# Tuning an antibody against a YlxR domain

The target is a YlxR domain-containing protein from Bacilli. The site spans one face of a helix, the acidic loop leading into it, and the neighbouring strands. The binder is an antibody Fv.

Target: MKPRKIPMRKDIVTGEMVPKKELVRIVRTPEGNVILDPSNRANGRGAYISLSVDVAETAKKKRIFDKVFETKLEEQFYDELIAYVDHQAARKELFGDAK

Starting design: VH: EVQLQQSGPELEKPGASVKISCMASGYDFIFSFVNWVKQSNGKSLEWIGNILPYRGKTRYNQKFKDKATLTVDKSSSTAYMQLKSLTSEDSAVYYCAREPFIFNRENPTFYWGQGTSVTVSS VL: DIVMTQSPATLSVTPGDRVSLSCRASQSINNGLHWYQQKSHESPRLLIKYASNSGIPSRFSGSGSGSDFTLSINSVEPEDVGVYYCQNRFSSPYTFGSGTKLEIK

Here is the predicted structure of the unmutated complex.
Amino acid sequence: MKPRKIPMRKDIVTGEMVPKKELVRIVRTPEGNVILDPSNRANGRGAYISLSVDVAETAKKKRIFDKVFETKLEEQFYDELIAYVDHQAARKELFGDAK
Amino acid sequence: EVQLQQSGPELEKPGASVKISCMASGYDFIFSFVNWVKQSNGKSLEWIGNILPYRGKTRYNQKFKDKATLTVDKSSSTAYMQLKSLTSEDSAVYYCAREPFIFNRENPTFYWGQGTSVTVSS
Amino acid sequence: DIVMTQSPATLSVTPGDRVSLSCRASQSINNGLHWYQQKSHESPRLLIKYASNSGIPSRFSGSGSGSDFTLSINSVEPEDVGVYYCQNRFSSPYTFGSGTKLEIK
Repeated sequence: MKPRKIPMRKDIVTGEMVPKKELVRIVRTPEGNVILDPSNRANGRGAYISLSVDVAETAKKKRIFDKVFETKLEEQFYDELIAYVDHQAARKELFGDAK
Repeated sequence: EVQLQQSGPELEKPGASVKISCMASGYDFIFSFVNWVKQSNGKSLEWIGNILPYRGKTRYNQKFKDKATLTVDKSSSTAYMQLKSLTSEDSAVYYCAREPFIFNRENPTFYWGQGTSVTVSS
Repeated sequence: DIVMTQSPATLSVTPGDRVSLSCRASQSINNGLHWYQQKSHESPRLLIKYASNSGIPSRFSGSGSGSDFTLSINSVEPEDVGVYYCQNRFSSPYTFGSGTKLEIK
């Protein structure tokens, strides 16, 4: 197949299938910690959301990852997630669009 | 090397204000939390609050929300804590401490400043 | 606020002893506990993250979850003299215990 299939994953917040390169992975490591995994290299069970501030804020409001990983997460985890995706959105605006 | 250099000792009168600085170097200042901690009588530790320099979001211990104000100057990589309406109960050593993001594998270490002594006298 | 209760207040030991320091939270904090060491005239230093994640040096180890936590030193050295604090990192405010002073006999 000349065009390669773009890997797709479900955004756990929206339920929509999104290209994997437009998502960030959150993983529960074997040690039981829940972390952002931007490199996709961390061992453990993962879930994905879009690199979108609105999606990240929704995840915080609904505590989506508490349910997914069956543990109560610190508010600071969600604040880090929001800061990460906000920064990625700002970088895309600077380098991805000729504005 | 990571450093957090705090401003020098303060001697103040009751009712005054003081602003403690914490100048950071050797890490990505805007994507790490700066925590502030009070140590009274060389022993008791109390978490005052933290700030994320990226957009200045703060979180305060309710005990300190009317006492302390946390700010940052991103251009100088400096965090500040202002204490207002000083009383003798504010006499303590105050620390700033860097807390990395949970996904920061390149520099995952917590670092503490050397502390700033505040003495409030009559 | 979550109250962190440490015991004992002071622990006098001989070099080479295995010792345990206790920290109890007033409610469950899952694994959200940090341990710090503060030597005389120094700033605190983080020893253990999230109850059990690797101590430095390796003779320090942490255990427990929920509301009961232990810091263990498997062979105390004279340089370990200081005060040890636990801290709730589960939810704000991130309260500290009152500390355990470790002394050498």

Every structure here is a computer model, and every binding outcome is a prediction drawn from such models, not a measurement.

Antibody residues carry H: (heavy) or L: (light), and target residues have no prefix. Numbering is sequential along each chain. Each variant is built on and compared with the incumbent, the best design so far.

## Variant 1

The first variant combines H:L52V and L:N30R, and its predicted binding is far weaker than the starting design's. H:Leu52 in CDR-H2 only grazes Ala83, as L:Asn30 in CDR-L1 does Thr71 and Lys72. The variant cannot be placed reliably on the target, so contacts offer no explanation. Both replacements are dropped.

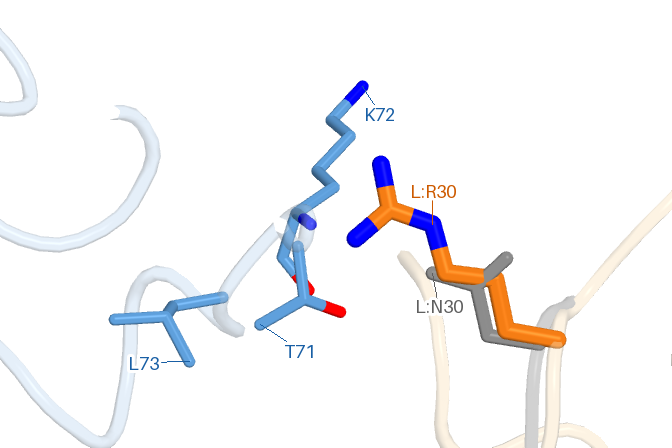
L:N30R beside Thr71, Lys72 and Leu73, overlaid on the earlier pose, with the old side chain gray, the new one orange and target residues blue. Dashes in these pictures mark polar contacts in a single prediction; the text goes by what most predictions agree on, which may be fewer bonds.

## Variant 2

With H:F103I and L:Y94F, the antibody is expected to bind more tightly than the incumbent. In CDR-H3, H:Phe103 lies against Leu36, Pro38 and Tyr84. The smaller isoleucine nestles among Leu36, Phe77, Glu80 and Leu81, while its backbone hydrogen-bonds to Leu36 and Glu80, suggesting a closer fit between strand and helix. L:Phe94 trades a hydrogen bond to Gln76 for packing. Both replacements carry forward.

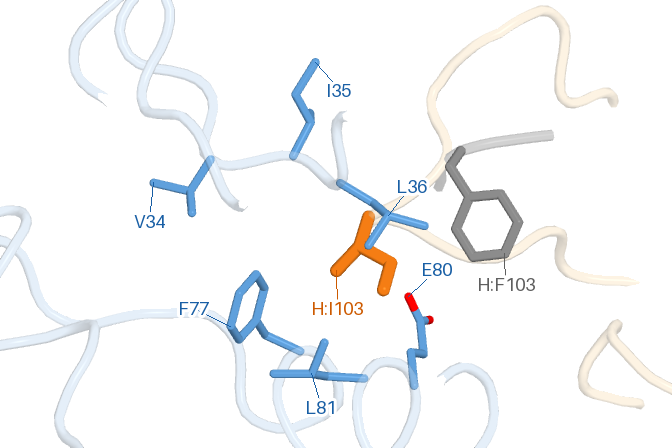
H:F103I with Leu36, Phe77, Glu80 and Leu81.

## Variant 3

Under L:N31K, L:F90N and L:S92I, modelled engagement of the target wanes. In CDR-L3, L:Phe90 covers Lys72, Leu73 and Glu74, and both it and L:Ser92 hydrogen-bond to Glu75. Afterwards the pose shifts: asparagine only brushes Lys72, and neither L:Ile92 nor L:Lys31 keeps a steady contact. Releasing this loop is the likely cost, and the incumbent stays.

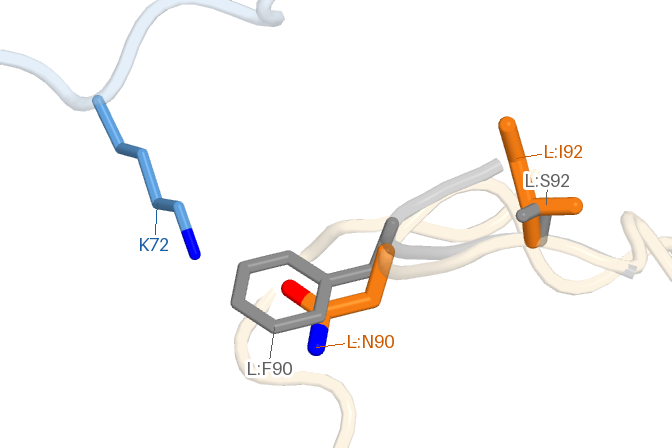
L:F90N and L:S92I near Lys72.

## Variant 4

Seemingly, L:Y50F with L:F90Y gives a much lower predicted affinity. L:Phe50 in CDR-L2 settles against Glu74, but L:Tyr90 retains only Lys72, losing Leu73, Glu74 and the backbone bond to Glu75. The added hydroxyl may fit poorly against this loop, though the replacements are not tested separately. Neither is kept.

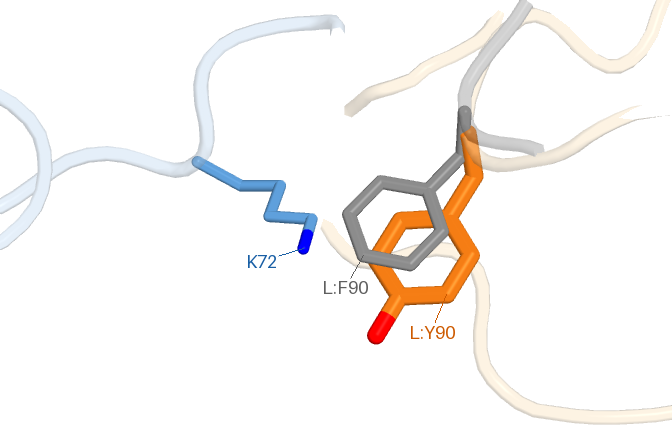
L:F90Y next to Lys72.

## Variant 5

Here H:F31L, H:I102R, H:N104A and L:N30R are assessed together, and computed binding is stronger than the incumbent's. In CDR-H1, leucine extends the phenylalanine's His87 contact to Ala83 and Tyr84. H:Arg102 keeps the backbone bond to Glu80 and turns packing on Glu74 into a salt bridge, a natural match for this acidic patch. H:Ala104 and L:Arg30 make no steady contact. All four carry forward.

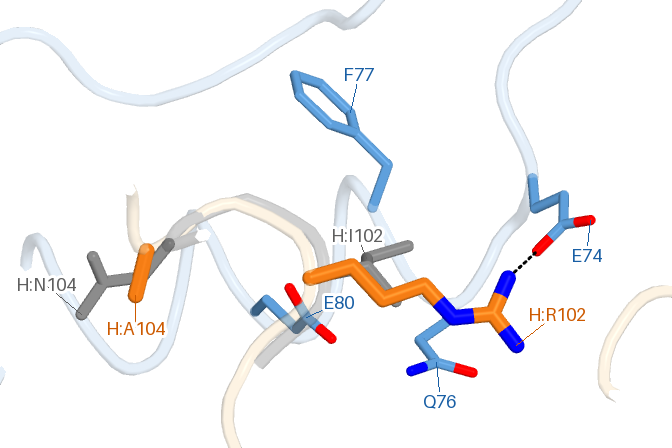
H:I102R and H:N104A with Glu74, Gln76, Phe77 and Glu80.

## Variant 6

The variant with H:Y54K, H:R102S and H:I103R may well bind less tightly, the models suggest. H:Lys54 stays on the helix but lacks the tyrosine's hydrogen bond to Asp86. H:Ser102 bonds to Glu80 and Leu36 but gives up the Glu74 salt bridge. H:Arg103 leaves Phe77 and Leu81, plausibly because a charge suits them poorly. The incumbent stands.

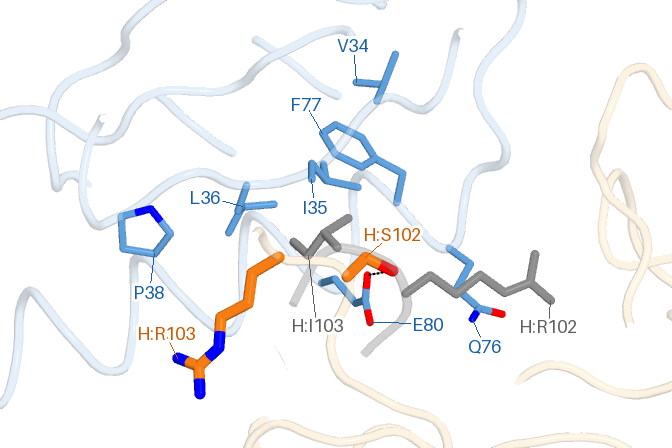
H:I103R and H:R102S with Leu36, Pro38, Phe77 and Glu80.

## Variant 7

With H:L31G, H:R59T and H:F101I, predicted engagement falls sharply. Glycine has no side chain to cover Ala83, Tyr84 and His87, and H:Ile101 only skims the surface where phenylalanine rests on Glu80 and Ala83. H:Thr59 loses a faint contact with Gln76. Thinner packing along the helix probably explains the drop, and nothing is kept.

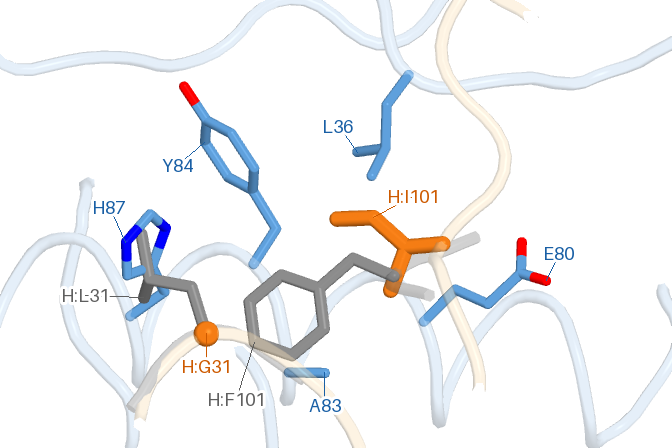
H:L31G and H:F101I with Glu80, Ala83, Tyr84 and His87.

## Variant 8

For H:F33Y, H:Y54H, H:F101I and H:I103N, computed affinity appears about the same as the incumbent's. H:Tyr33 adds hydrogen bonds to Gln76 and Glu80, and H:His54, another polar ring, preserves the tyrosine's contacts. Meanwhile H:Ile101 loses Ala83, and H:Asn103 packs only against Leu36 and Pro38. Gains may offset losses, and the incumbent remains.

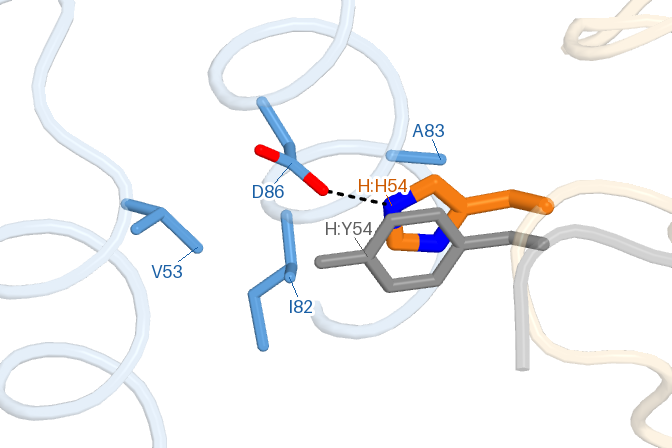
H:Y54H with Val53, Ile82, Ala83 and Asp86.

## Variant 9

This variant restores starting residues through H:L31F, H:R102I, H:I103F and L:R30N, and its predicted binding is far weaker. H:Phe31 reaches only His87, H:Ile102 cannot form the Glu74 salt bridge, and H:Phe103 loses the backbone bonds to Leu36 and Glu80. L:Asn30 just grazes Lys72. The result supports the incumbent's residues as a group, so they stay.

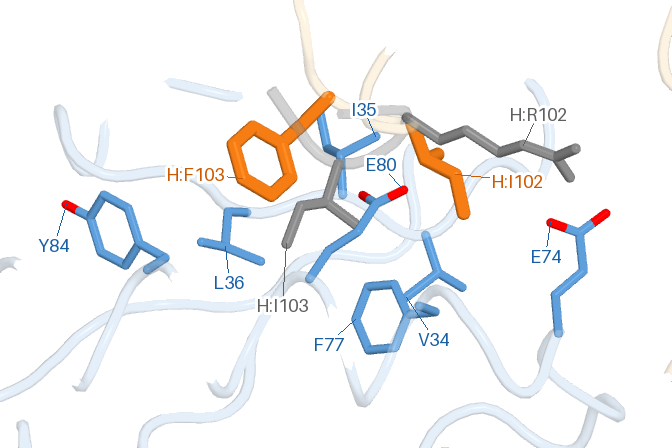
H:I103F and H:R102I with Leu36, Glu74, Phe77, Glu80 and Tyr84.

## Variant 10

Together, H:I30D, H:F101L and L:F90M are expected to bind much less tightly. H:Asp30 loses a slight touch on His87, and H:Leu101 keeps Glu80 but not Ala83. L:Met90 actually packs on Glu74 more than phenylalanine does in this comparison. These modest changes do not readily explain so large a fall. All are discarded.

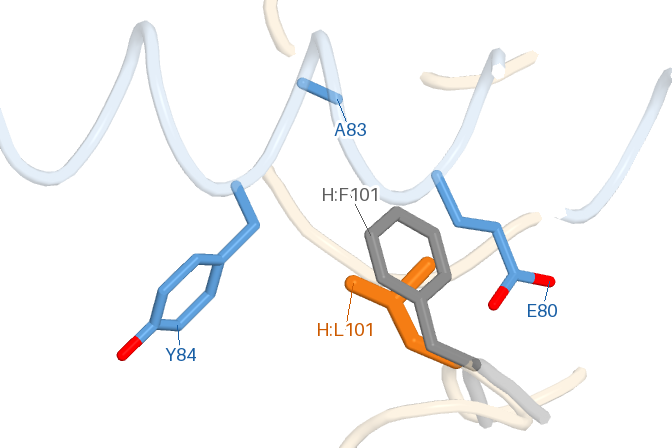
H:F101L with Glu80, Ala83 and Tyr84.

## Variant 11

Modelled engagement by the H:D28E, H:Y54L, H:R59H and H:R102Q variant weakens greatly. The longer H:Glu28 loses aspartate's hydrogen bond to His87, leucine cannot hydrogen-bond to Asp86, and neutral H:Gln102 forfeits the Glu74 salt bridge. A new bond from H:His59 to Asp79 apparently cannot compensate, and the incumbent holds.

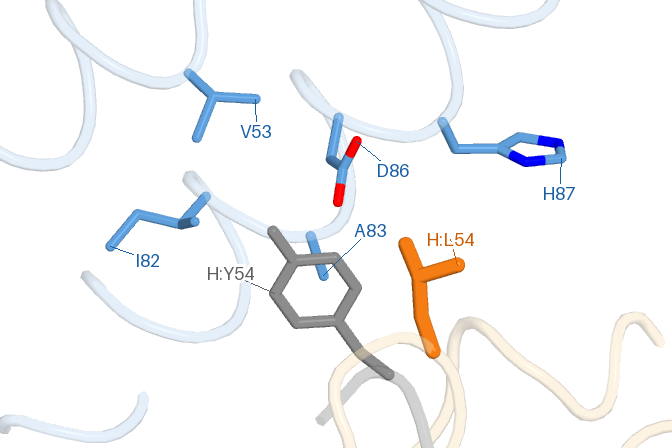
H:Y54L with Ile82, Ala83, Asp86 and His87.

## Variant 12

With H:F33S, H:Y54S, H:E99D and H:R102S, predicted affinity looks far lower. Every side chain shrinks. H:Ser33 and H:Asp99 scarcely reach Gln76, which their predecessors cover and hydrogen-bond, respectively. H:Ser54 still bonds to Asp86 but packs less, and H:Ser102 bonds to Glu80 but misses Glu74. Small polar groups seem unable to replace the lost reach, and none is kept.

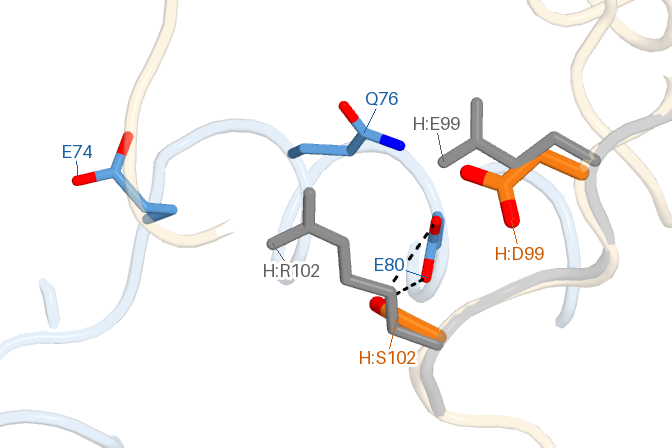
H:R102S and H:E99D with Glu74, Gln76 and Glu80.

## Variant 13

Next come H:P100G and H:N107L, whose computed binding is far weaker than the incumbent's. Neither CDR-H3 position steadily touches the target, before or after. Swapping rigid proline for flexible glycine might loosen the loop, but the contacts cannot settle this. Both are dropped.

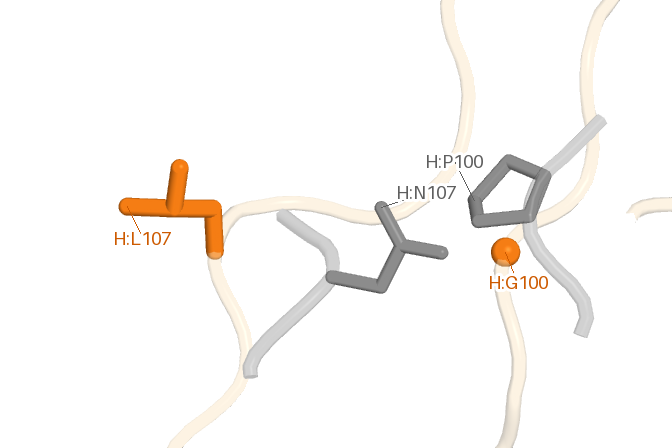
H:N107L and H:P100G, with no target residue close enough to draw.

## Variant 14

The H:R105Y and H:N107Y variant may well match the incumbent in predicted binding. H:Arg105 packs against Ile35, whereas tyrosine rests on Arg41 and Ala42 and hydrogen-bonds to the Arg41 backbone. Position H:107 still makes no steady contact. This looks like an even trade, and the incumbent stays.

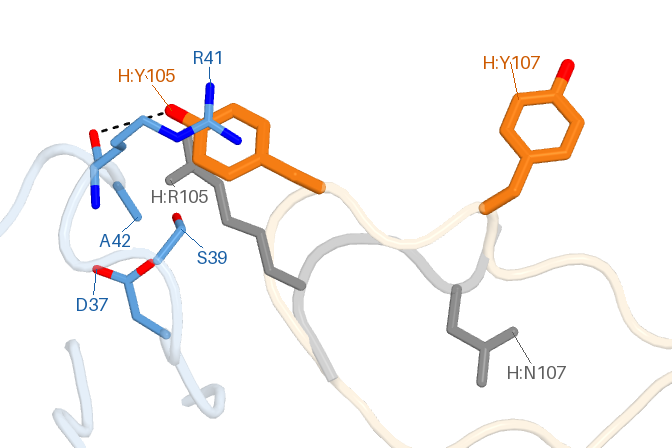
H:R105Y and H:N107Y with Asp37, Ser39, Arg41 and Ala42.

## Variant 15

With H:L52V, H:P100S and H:R105G, modelled engagement intensifies. The contacts do not show why: valine gives up packing on Asp79, serine only brushes Glu80, and glycine loses Ile35. CDR-H3 may settle differently, and losing proline is evidently tolerable in this combination. All three carry forward, including the H:L52V that was discarded with variant 1.

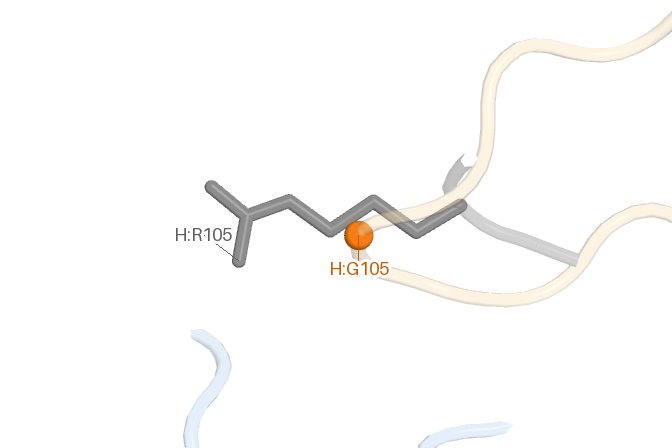
H:R105G, with no target residue close enough to draw.

## Variant 16

Seemingly, H:K57S, H:F101V, H:R102T and L:G32K leave predicted affinity far lower. Serine removes a positive charge close to Lys60, and L:Lys32 forms a salt bridge with Glu74, both favorable in principle. However, H:Val101 loses Ala83, H:Thr102 loses Asn33, Ile35 and Glu74, and H:Phe33 and H:Asn50 let go of Gln76. These losses probably dominate, and the incumbent remains.

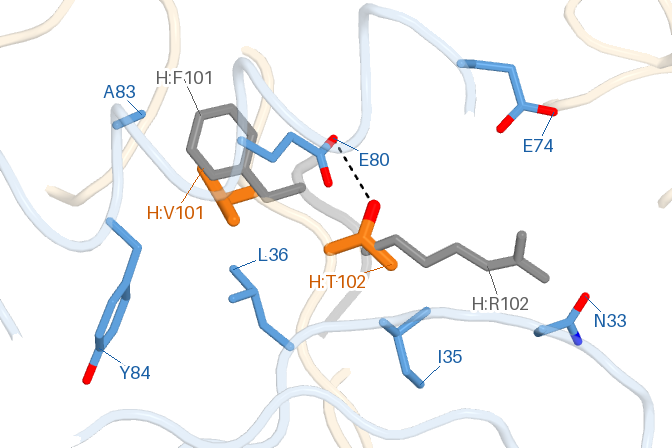
H:R102T and H:F101V with Asn33, Ile35, Glu74, Glu80 and Ala83.

## Variant 17

This variant carries L:R30N and L:F94Y, and its predicted binding is on par with the incumbent's. Asparagine keeps the bond to the Lys72 backbone, losing one to Gly32 but also a repulsive approach to Arg28. Tyrosine adds a hydrogen bond to Gln76. Neither is adopted. Since both restore starting residues, the accumulated gain probably lies mainly in the heavy chain.

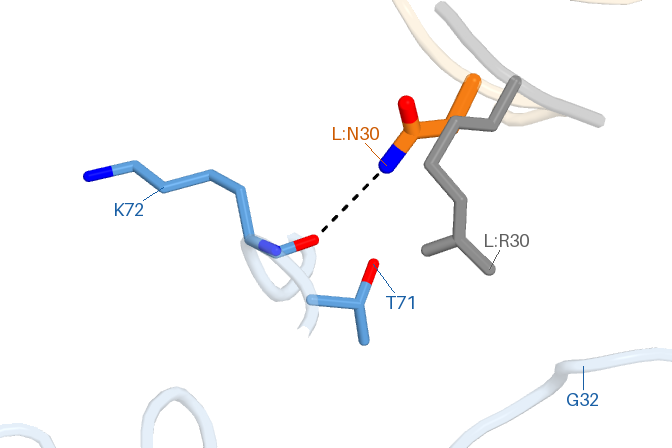
L:R30N with Gly32, Thr71 and Lys72.

## The final design

The best design is variant 15, with a confidently modelled interface and far stronger predicted binding than the start. It carries H:F31L, H:L52V, H:P100S, H:I102R, H:F103I, H:N104A, H:R105G, L:N30R and L:Y94F.

Final design: VH: EVQLQQSGPELEKPGASVKISCMASGYDFILSFVNWVKQSNGKSLEWIGNIVPYRGKTRYNQKFKDKATLTVDKSSSTAYMQLKSLTSEDSAVYYCARESFRIAGENPTFYWGQGTSVTVSS VL: DIVMTQSPATLSVTPGDRVSLSCRASQSIRNGLHWYQQKSHESPRLLIKYASNSGIPSRFSGSGSGSDFTLSINSVEPEDVGVYYCQNRFSSPFTFGSGTKLEIK

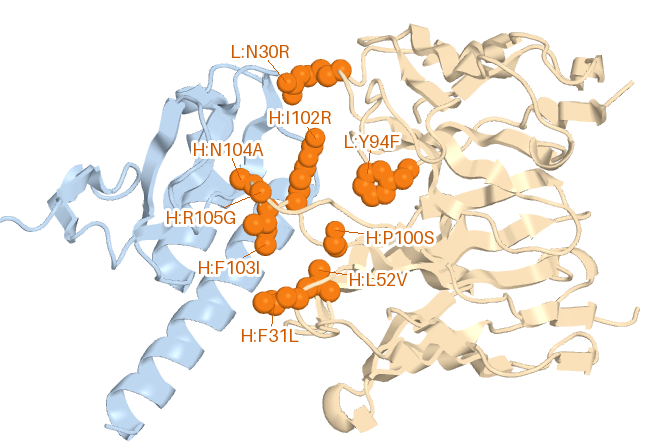
The final complex, with the target pale blue, the binder pale orange and side chains that differ from the start as orange spheres.

## What this target wants

Replacements always come in groups here, so preferences at single positions are inferences.

Along the helix, the predictions favor substantial side chains: leucine at H:31 over Ala83 and His87, an aromatic at H:33 over Gln76 and Glu80, and a polar ring at H:54 by Asp86. Phenylalanine at H:101 is the safer choice, although one combination tolerates isoleucine. H:Asn50 and H:Glu99 supply hydrogen bonds to Gln76.

The acidic residues pair with arginines: H:Arg102 with Glu74, H:Arg59 with Glu75 and Asp79, and H:Arg55 with Glu57 and Asp86. Beside Leu36, the models favor a compact, uncharged residue at H:103, with the CDR-H3 backbone bonding to the strand. L:Phe90 and L:Ser92 hold the loop from Lys72 to Glu75, while L:30 and L:94 appear more forgiving.

The predictions argue against shrinking several helix contacts at once, giving up H:Arg102, placing phenylalanine or arginine at H:103, or replacing L:Phe90. They also advise care with CDR-H3 residues that never steadily touch the target, since changing them can still cost a great deal.